Mutating a nanobody against phosphoribosyl-ATP pyrophosphatase

The target, an enzyme from Alphaproteobacteria: MGKPATKPAPKPSKQQDDKKSDLQQELVLQRLYDTVQSRRGTDPSLSHSARLMARGRNKIAQKFGEEAVECLIEAVNGNRKELIGESADVLYHLIVMWVDAGVSPEDVWTELKRREGTSGIAEKAARPKEKLG

The starting nanobody: QVQLVETGGGLVQAGGSLRLSCATSGFTFSRYIEGWYRQAPGKERELVASIWLDGDTDYADSVKGRFTISRDNAKNTISLEMNSLKPDDTAVYYCNIRNMYWDPFGNWGQGTQVTVSS

Predicted structure:
């Protein structure tokens, strides 16, 4: 993995580039979330996110399901380029669902990290019952 | 470089029809929304019609039932059929394309004047 040679003179922190690379990847999804959140309550004619959120929870879920099926089809057919595109569409619509429900990417990452350190049996026993809504 | 070229504007009598066309090229994003906006003197630019990647359309209430937006993917054009034109439809009409996810302002053409006389 190559570091960019053209970066400005850095402060003396030898681990900053590795953490910066990880943050940049995570930051893409966070930036998408922030963008979608900024569209909440705005003119539905000006963005897809505002339009979806104005149409409501059932429409958002319908669009996510449609994209998930398209992603599945490309995966089964081995269409790598199309799978990359459909995967991005799935992630986008999932983010819209999160914004609509008040869920942040951090909430989801925290849950995934919890499951990293817990066995399936122990994790199942530790999980509280959740209500959708 | 994104290019948007509107054609089809002009002077028309009230009750008449016009068809606007917009040729689009030079964009690299694969998820986009296209639309027509208009701006009358002294007013803010307003949405007239939009067409989404999945073919879904939206119209301003003031033009619903009279205007039809359509897309021709083979020619990379969108069109606006304007029927039953009224003097209130007089404006500069702009074609617009934007990234579906990220860019709410998008890219604009130079505009074409539509003038509806009574």

Both chains are numbered sequentially, with no antibody numbering scheme. The target site is mostly helical. It includes a greasy stretch at Val28 and Leu32, a loop from Asp43 to Ser47, and a neighboring patch of His48, Tyr92 and His93. It also carries both kinds of charge, with basic Arg39, Arg51, Arg55 and Lys63 and acidic Glu66, Glu67, Glu86 and Asp89.

Every structure and outcome here comes from a computed prediction, with no assay behind it. Each trial mutates the best design so far, the incumbent, and is compared with it.

Trial 1 changes the binder's Arg31 to Lys, Trp52 to Thr and Tyr101 to Met. Arg31 pairs with target Glu86 and Asp89, Trp52 lies against target Ser47, His48 and Arg51, and Tyr101 touches target Asp89 and Tyr92. The calculation strongly disfavors the variant. It has no reliable pose, so the contacts cannot tell us why.

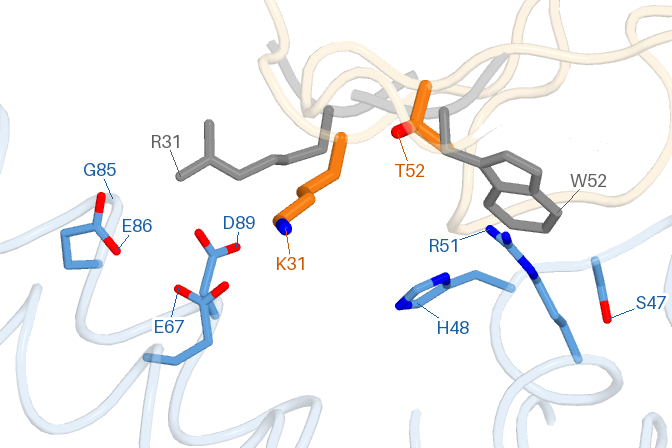
Arg31 to Lys and Trp52 to Thr, laid onto the earlier pose near target His48, Arg51, Glu86 and Asp89, with old side chains gray, new ones orange and target residues blue. Each close-up shows one of several predicted models, with close polar atoms joined by dashes; the text follows the consensus of the predictions, so the two can differ.

Trial 2 makes Asp54 to Arg, Tyr101 to Phe and Pro104 to Ser. Asp54 pairs with target Lys63, Tyr101 hydrogen-bonds to target Asp89, and Pro104 rests on target Arg39. Predicted affinity rises, and this becomes the incumbent. In a shifted pose, Arg54 forms salt bridges with target Glu66 and Glu67, though it sits near Lys63. Phe101 meets target Ala88 and Tyr92, Ser104 makes no lasting contact, and binder Asp103 gains a hydrogen bond to target Ser47. Reaching the acidic patch may help, but the mutations share the credit.

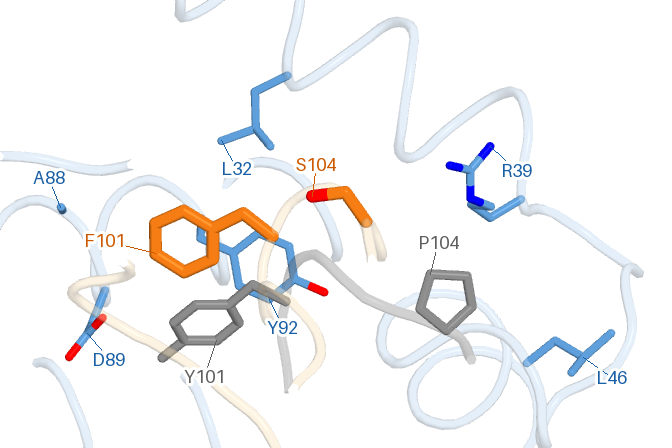
Tyr101 to Phe and Pro104 to Ser, with target Arg39, Ala88, Asp89 and Tyr92.

Trial 3 tries Ser104 to Glu, at a position now free of the target. The score is essentially unchanged, and Ser stays. The pose shifts, but Glu104 finds no partner either, which probably explains the tie.

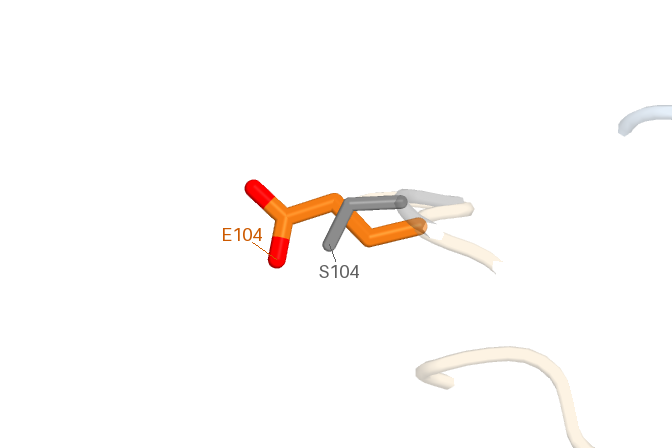
Ser104 to Glu, with no target residue close enough to draw.

Trial 4 changes Tyr32 to Pro in CDR1, where the tyrosine has no stable hold on the target. The calculation has no preference, so Tyr stays. Proline is equally uninvolved, and its rigid backbone seems tolerated despite some movement of the pose.

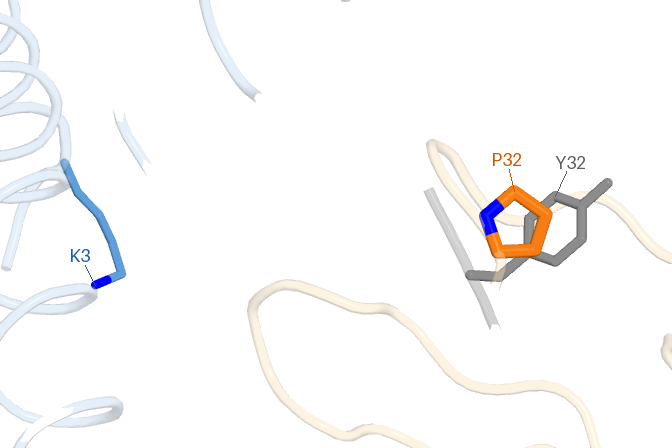
Tyr32 to Pro, with target Lys3.

Trial 5 combines Thr28 to Ala, Ile33 to Thr and Asp58 to Glu. Thr28 has no regular partner, Ile33 touches target His48, and Asp58 pairs with target Arg51. Predicted affinity holds level, and none is kept. Ala28 stays unengaged, Thr33 lets go of His48, and Glu58 preserves the salt bridge. The Ile33 contact may be a modest one.

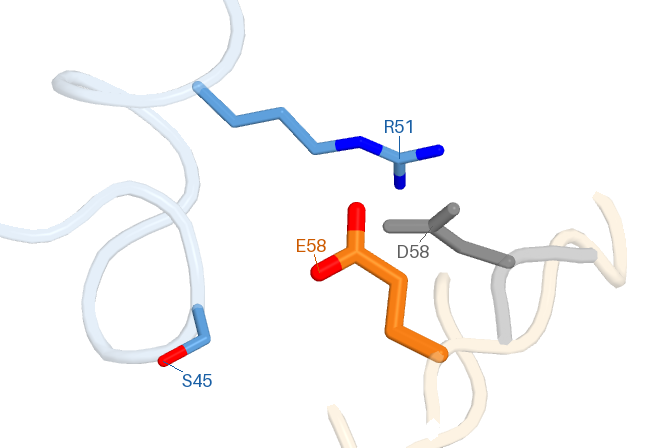
Asp58 to Glu, with target Ser45 and Arg51.

Trial 6 is Trp52 to Glu, replacing a ring that leans on target His48 and Arg51. The variant is superior by the score and takes over as incumbent. Glu52 forms a salt bridge with target Lys63, and as the pose adjusts, binder Arg54 moves away from that lysine and gains target Glu86. An acid probably suits this basic spot better than a bulky ring, giving Lys63 a partner in place of a repelling neighbor.

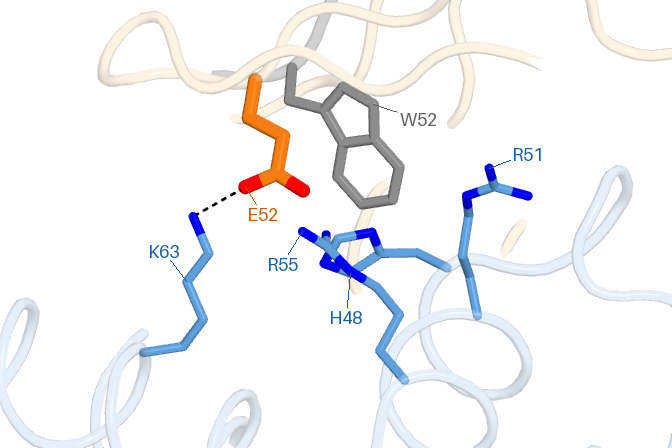
Trp52 to Glu, with target His48, Arg51, Arg55 and Lys63.

Trial 7 makes Phe101 to Tyr, where the ring sits against target Ala88, Asp89 and Tyr92. The two score about equally, and Phe remains. Tyrosine keeps the packing and adds hydrogen bonds to Asp89 and the nearby target backbone. These may only repay the cost of taking a hydroxyl out of water.

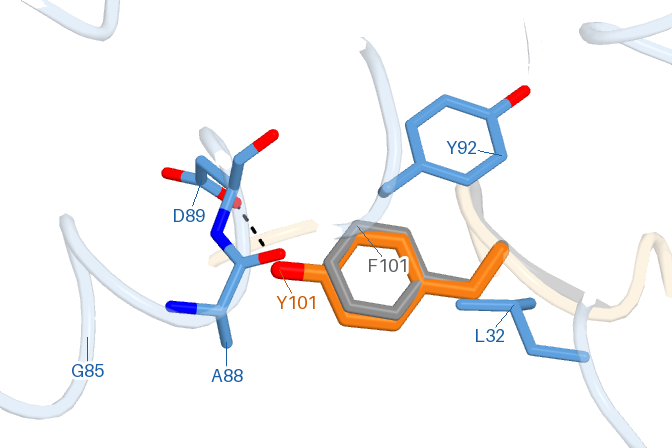
Phe101 to Tyr, with target Ala88, Asp89 and Tyr92.

Trial 8 brings Arg31 to Asn, Ile33 to Arg and Asp103 to Thr. The binder's Arg31 pairs with target Glu86 and Asp89, and Ile33 touches target His48. Asp103 pairs with target Arg39 and hydrogen-bonds to Ser47 and the His48 backbone. Predicted affinity falls steeply, and no dependable pose emerges. Removing charged anchors in both CDR1 and CDR3 is a plausible cause, though the new arginine could also be responsible.

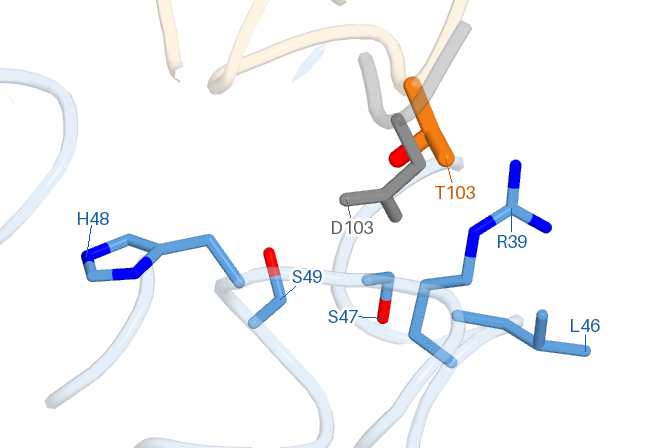
Asp103 to Thr, with target Arg39, Ser47 and His48.

Trial 9 changes Tyr59 to Phe, at a residue that only grazes target Arg51. The score hardly moves, and Tyr is retained. Phe59 has no persistent contact, so the hydroxyl appears to contribute little in this design.

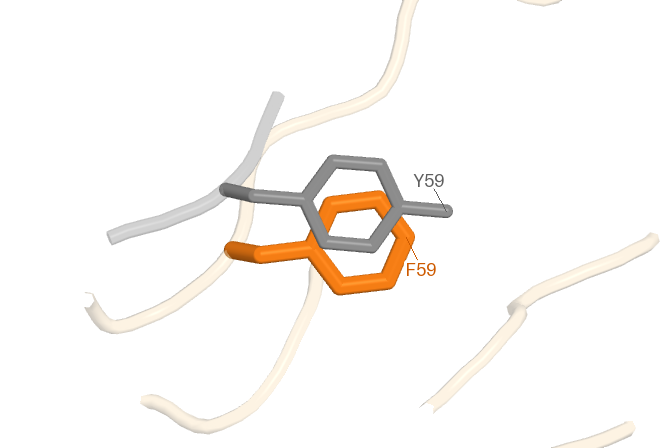
Tyr59 to Phe, with no target residue within drawing range.

Trial 10 is Trp102 to Thr. The tryptophan spreads across Val28, Arg31, Leu32 and Thr35 of the target, while its backbone hydrogen-bonds to target Arg39. This is disfavored by the calculation and dropped. Thr102 keeps the backbone bond but none of the packing, suggesting that this largely nonpolar surface needs a broad side chain to cover it.

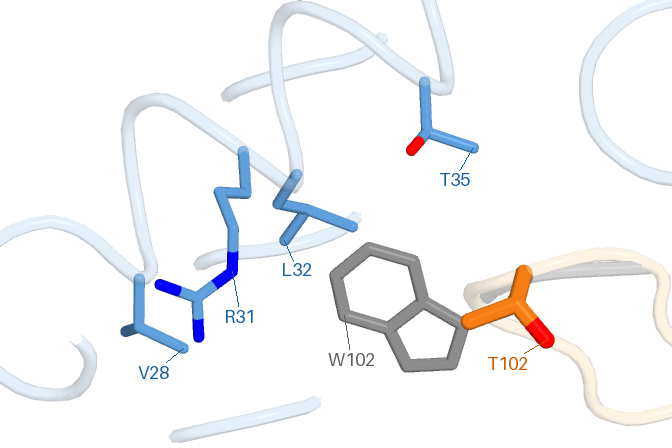
Trp102 to Thr, with target Val28, Arg31, Leu32 and Thr35.

Trial 11 makes Arg98 to Ser, Met100 to Tyr and Phe101 to Tyr. Arg98 hydrogen-bonds to the backbone of target Ser45, Met100 touches target His48 and Tyr92, and Phe101 lies on target Ala88, Asp89 and Tyr92. Predicted affinity rises sharply, and all three pass into the new incumbent. Ser98 leaves the interface, and Tyr101 hydrogen-bonds to Asp89. Tyr100 nestles against His48, Tyr92 and His93, with hydrogen bonds to both histidines, while binder Arg31 trades target Glu86 for Glu67. Since Tyr101 alone was neutral earlier, a likely source of the gain is the fit of Tyr100 among these polar rings, although removing Arg98 may also matter.

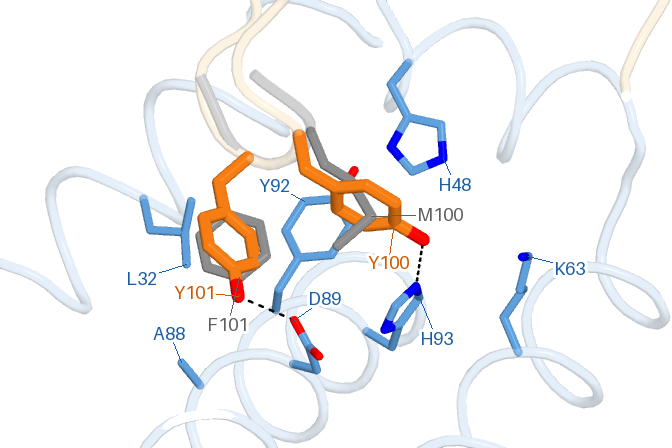
Met100 to Tyr and Phe101 to Tyr, with target His48, Asp89, Tyr92 and His93.

Trial 12 tries Glu52 to Asp, Arg54 to Gly and Tyr100 to Leu. Glu52 pairs with target Lys63, Arg54 pairs with target Glu67 and Glu86, and Tyr100 occupies the histidine patch. The result is far inferior by the score and is discarded. Asp52 still reaches Lys63, but Gly54 has no partner and Leu100 touches only target His48. The lost salt bridges and the lost ring could each be costly.

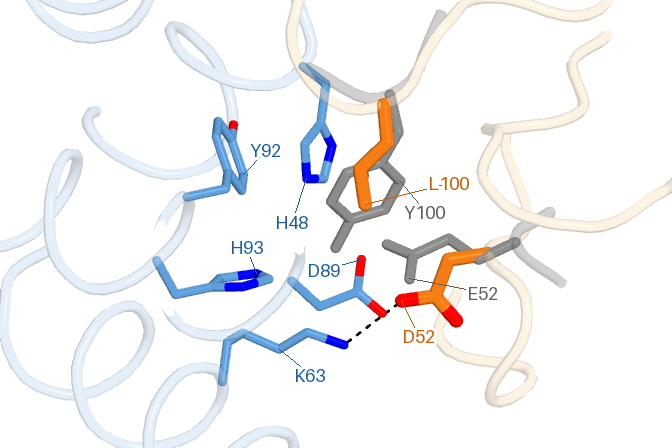
Tyr100 to Leu and Glu52 to Asp, with target His48, Lys63, Tyr92 and His93.

Trial 13 changes Arg54 to His, Asp58 to Ile and Tyr101 to Asn. The old residues engage target Glu67 and Glu86, target Arg55, and target Ala88, Asp89 and Tyr92, respectively. The calculation disfavors the set, leaving the incumbent in place. His54 hydrogen-bonds to Glu67, Ile58 only brushes the target's arginines, and Asn101 retains just Tyr92. Binder Glu52 also loses target Lys63. Poorer charge pairing and thinner packing probably both contribute.

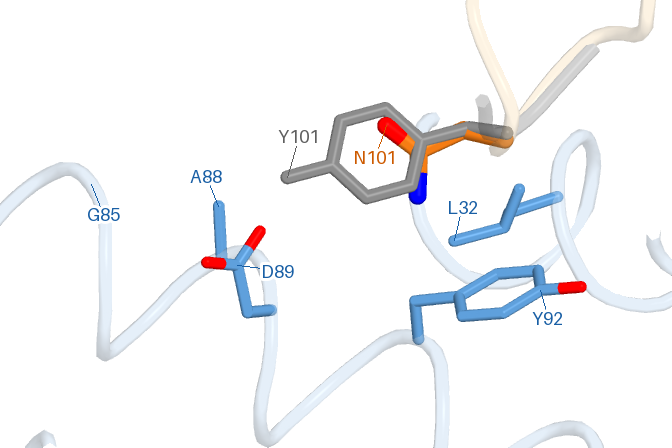
Tyr101 to Asn, with target Ala88, Asp89 and Tyr92.

Trial 14 combines Tyr59 to Phe, Tyr101 to Phe and Phe105 to Tyr. The backbone of Tyr59 now bonds to target Arg55, Tyr101 bonds to target Asp89, and Phe105 rests on target Leu46. Predicted affinity falls, so none is adopted. Phe59 disengages, Phe101 packs without the hydrogen bond, and Tyr105 swaps its packing for a bond to the Leu46 backbone. Binder Tyr100 also loses its hydrogen bonds to the target histidines. The swaps at 59 and 101 were neutral in an earlier design, so either Tyr105 is unwelcome or those hydroxyls matter more now.

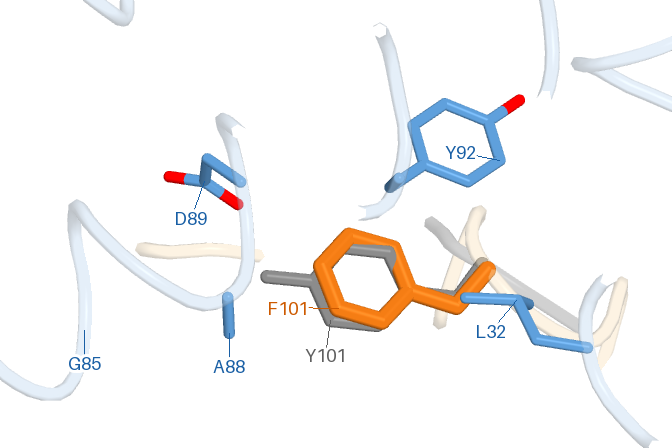
Tyr101 to Phe, with target Ala88, Asp89 and Tyr92.

Trial 15 makes Arg54 to His, Asp56 to Arg and Asp58 to Met. Arg54 pairs with target Glu67 and Glu86, Asp56 with target Lys63 despite nearby Glu66, and Asp58 with target Arg55. By the score the variant is far inferior, and it is set aside. His54 hydrogen-bonds to Glu67, and Met58 scarcely reaches the target. Arg56 gains Glu66 but sits close to Lys63, which binder Glu52 abandons for target Arg51. Together the mutations seem to undo the charge match along CDR2.

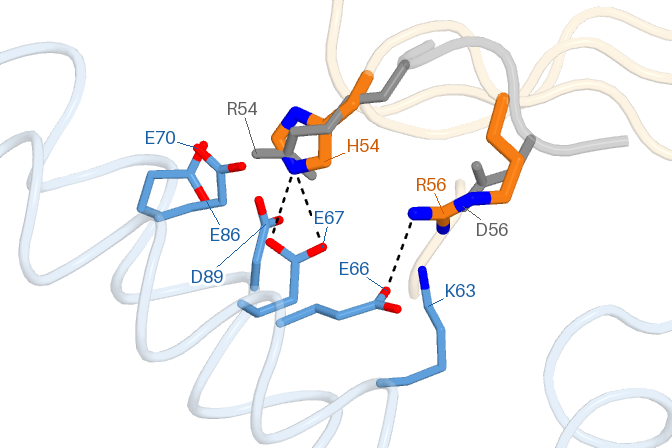
Arg54 to His and Asp56 to Arg, with target Lys63, Glu66, Glu67 and Glu86.

Trial 16 is Tyr101 to Met alone, replacing the ring that packs against target Ala88 and Tyr92 and bonds to Asp89. Predicted affinity drops, and Tyr stays. Methionine touches the same residues without the hydrogen bond, and binder Tyr100 and Trp102 lose hydrogen bonds of their own. Since Phe once matched Tyr here, a rigid ring may be what matters, perhaps by bracing its CDR3 neighbors.

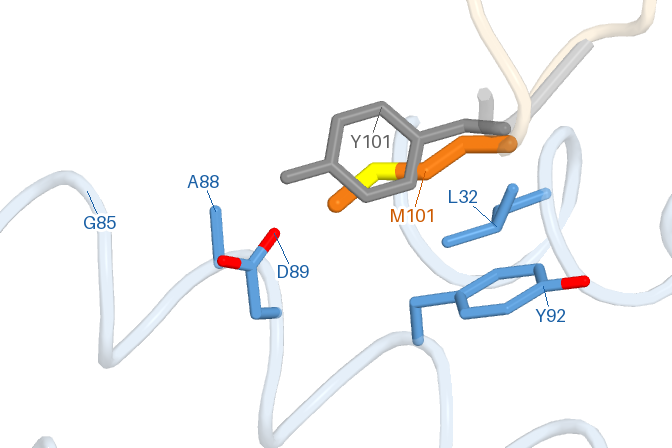
Tyr101 to Met, with target Ala88, Asp89 and Tyr92.

Trial 17 brings Arg31 to Lys, Ile33 to Tyr and Tyr100 to Asn. The binder's Arg31 spans target Glu67 and Asp89, Ile33 touches target His48, and Tyr100 meets target His48, Tyr92 and His93. The calculation heavily disfavors this variant, which goes no further. Lys31 pairs only with target Glu86, and Asn100 holds only His48. Tyr33 adds a hydrogen bond to target Arg51, apparently too little to offset those losses.

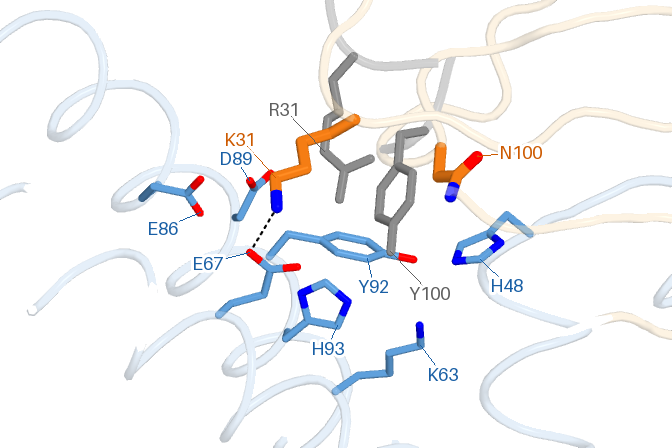
Tyr100 to Asn and Arg31 to Lys, with target His48, Glu67, Glu86, Asp89 and His93.

Trial 18 changes Arg31 to Phe, Ile33 to Leu and Asp58 to Gly, whose present target partners are Glu67 and Asp89, His48, and Arg55, respectively. Predicted affinity falls a long way, and the incumbent stands. Phe31 and Gly58 make no lasting contact, Leu33 skims target His48 and Arg51, and binder Tyr100 slips off target His93. Losing salt bridges on both the acidic and basic patches is the likeliest reason.

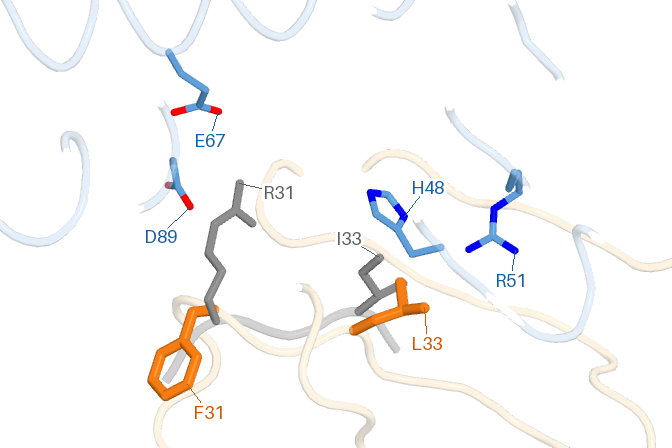
Ile33 to Leu and Arg31 to Phe, with target His48, Arg51, Glu67 and Asp89.

The best design overall is the one from trial 11: QVQLVETGGGLVQAGGSLRLSCATSGFTFSRYIEGWYRQAPGKERELVASIELRGDTDYADSVKGRFTISRDNAKNTISLEMNSLKPDDTAVYYCNISNYYWDSFGNWGQGTQVTVSS

It carries Trp52 to Glu, Asp54 to Arg, Arg98 to Ser, Met100 to Tyr and Pro104 to Ser, with position 101 back at its original Tyr. It is far superior to the start by the score, and its interface is predicted with confidence.

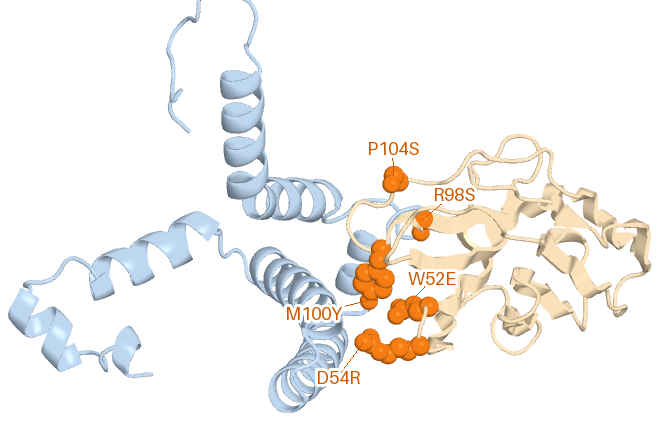
The final complex, with the target pale blue, the binder pale orange and side chains that differ from the start as orange spheres.

The predictions favor a binder with a run of aromatic residues in CDR3. That means Tyr100 against the target's His48, Tyr92 and His93, a ring at 101 beside target Ala88 and Asp89, and Trp102 over target Val28, Leu32 and Thr35. Single mutations support the rings at 101 and 102, while the case for Tyr100 rests on combined changes.

Around this core, the predictions favor matched charges. Binder arginines at 31 and 54 face the target's Glu67, Glu86 and Asp89, while binder acids at 52 and 56 face Lys63, at 58 face Arg55, and at 103 face Arg39. Of these, only Glu52 is tested alone. Binder positions 28, 32 and 104 look tolerant. The changes to avoid are replacing the CDR3 rings with nonaromatic side chains, stripping out the paired charges, and leaving target Lys63 without an acidic partner.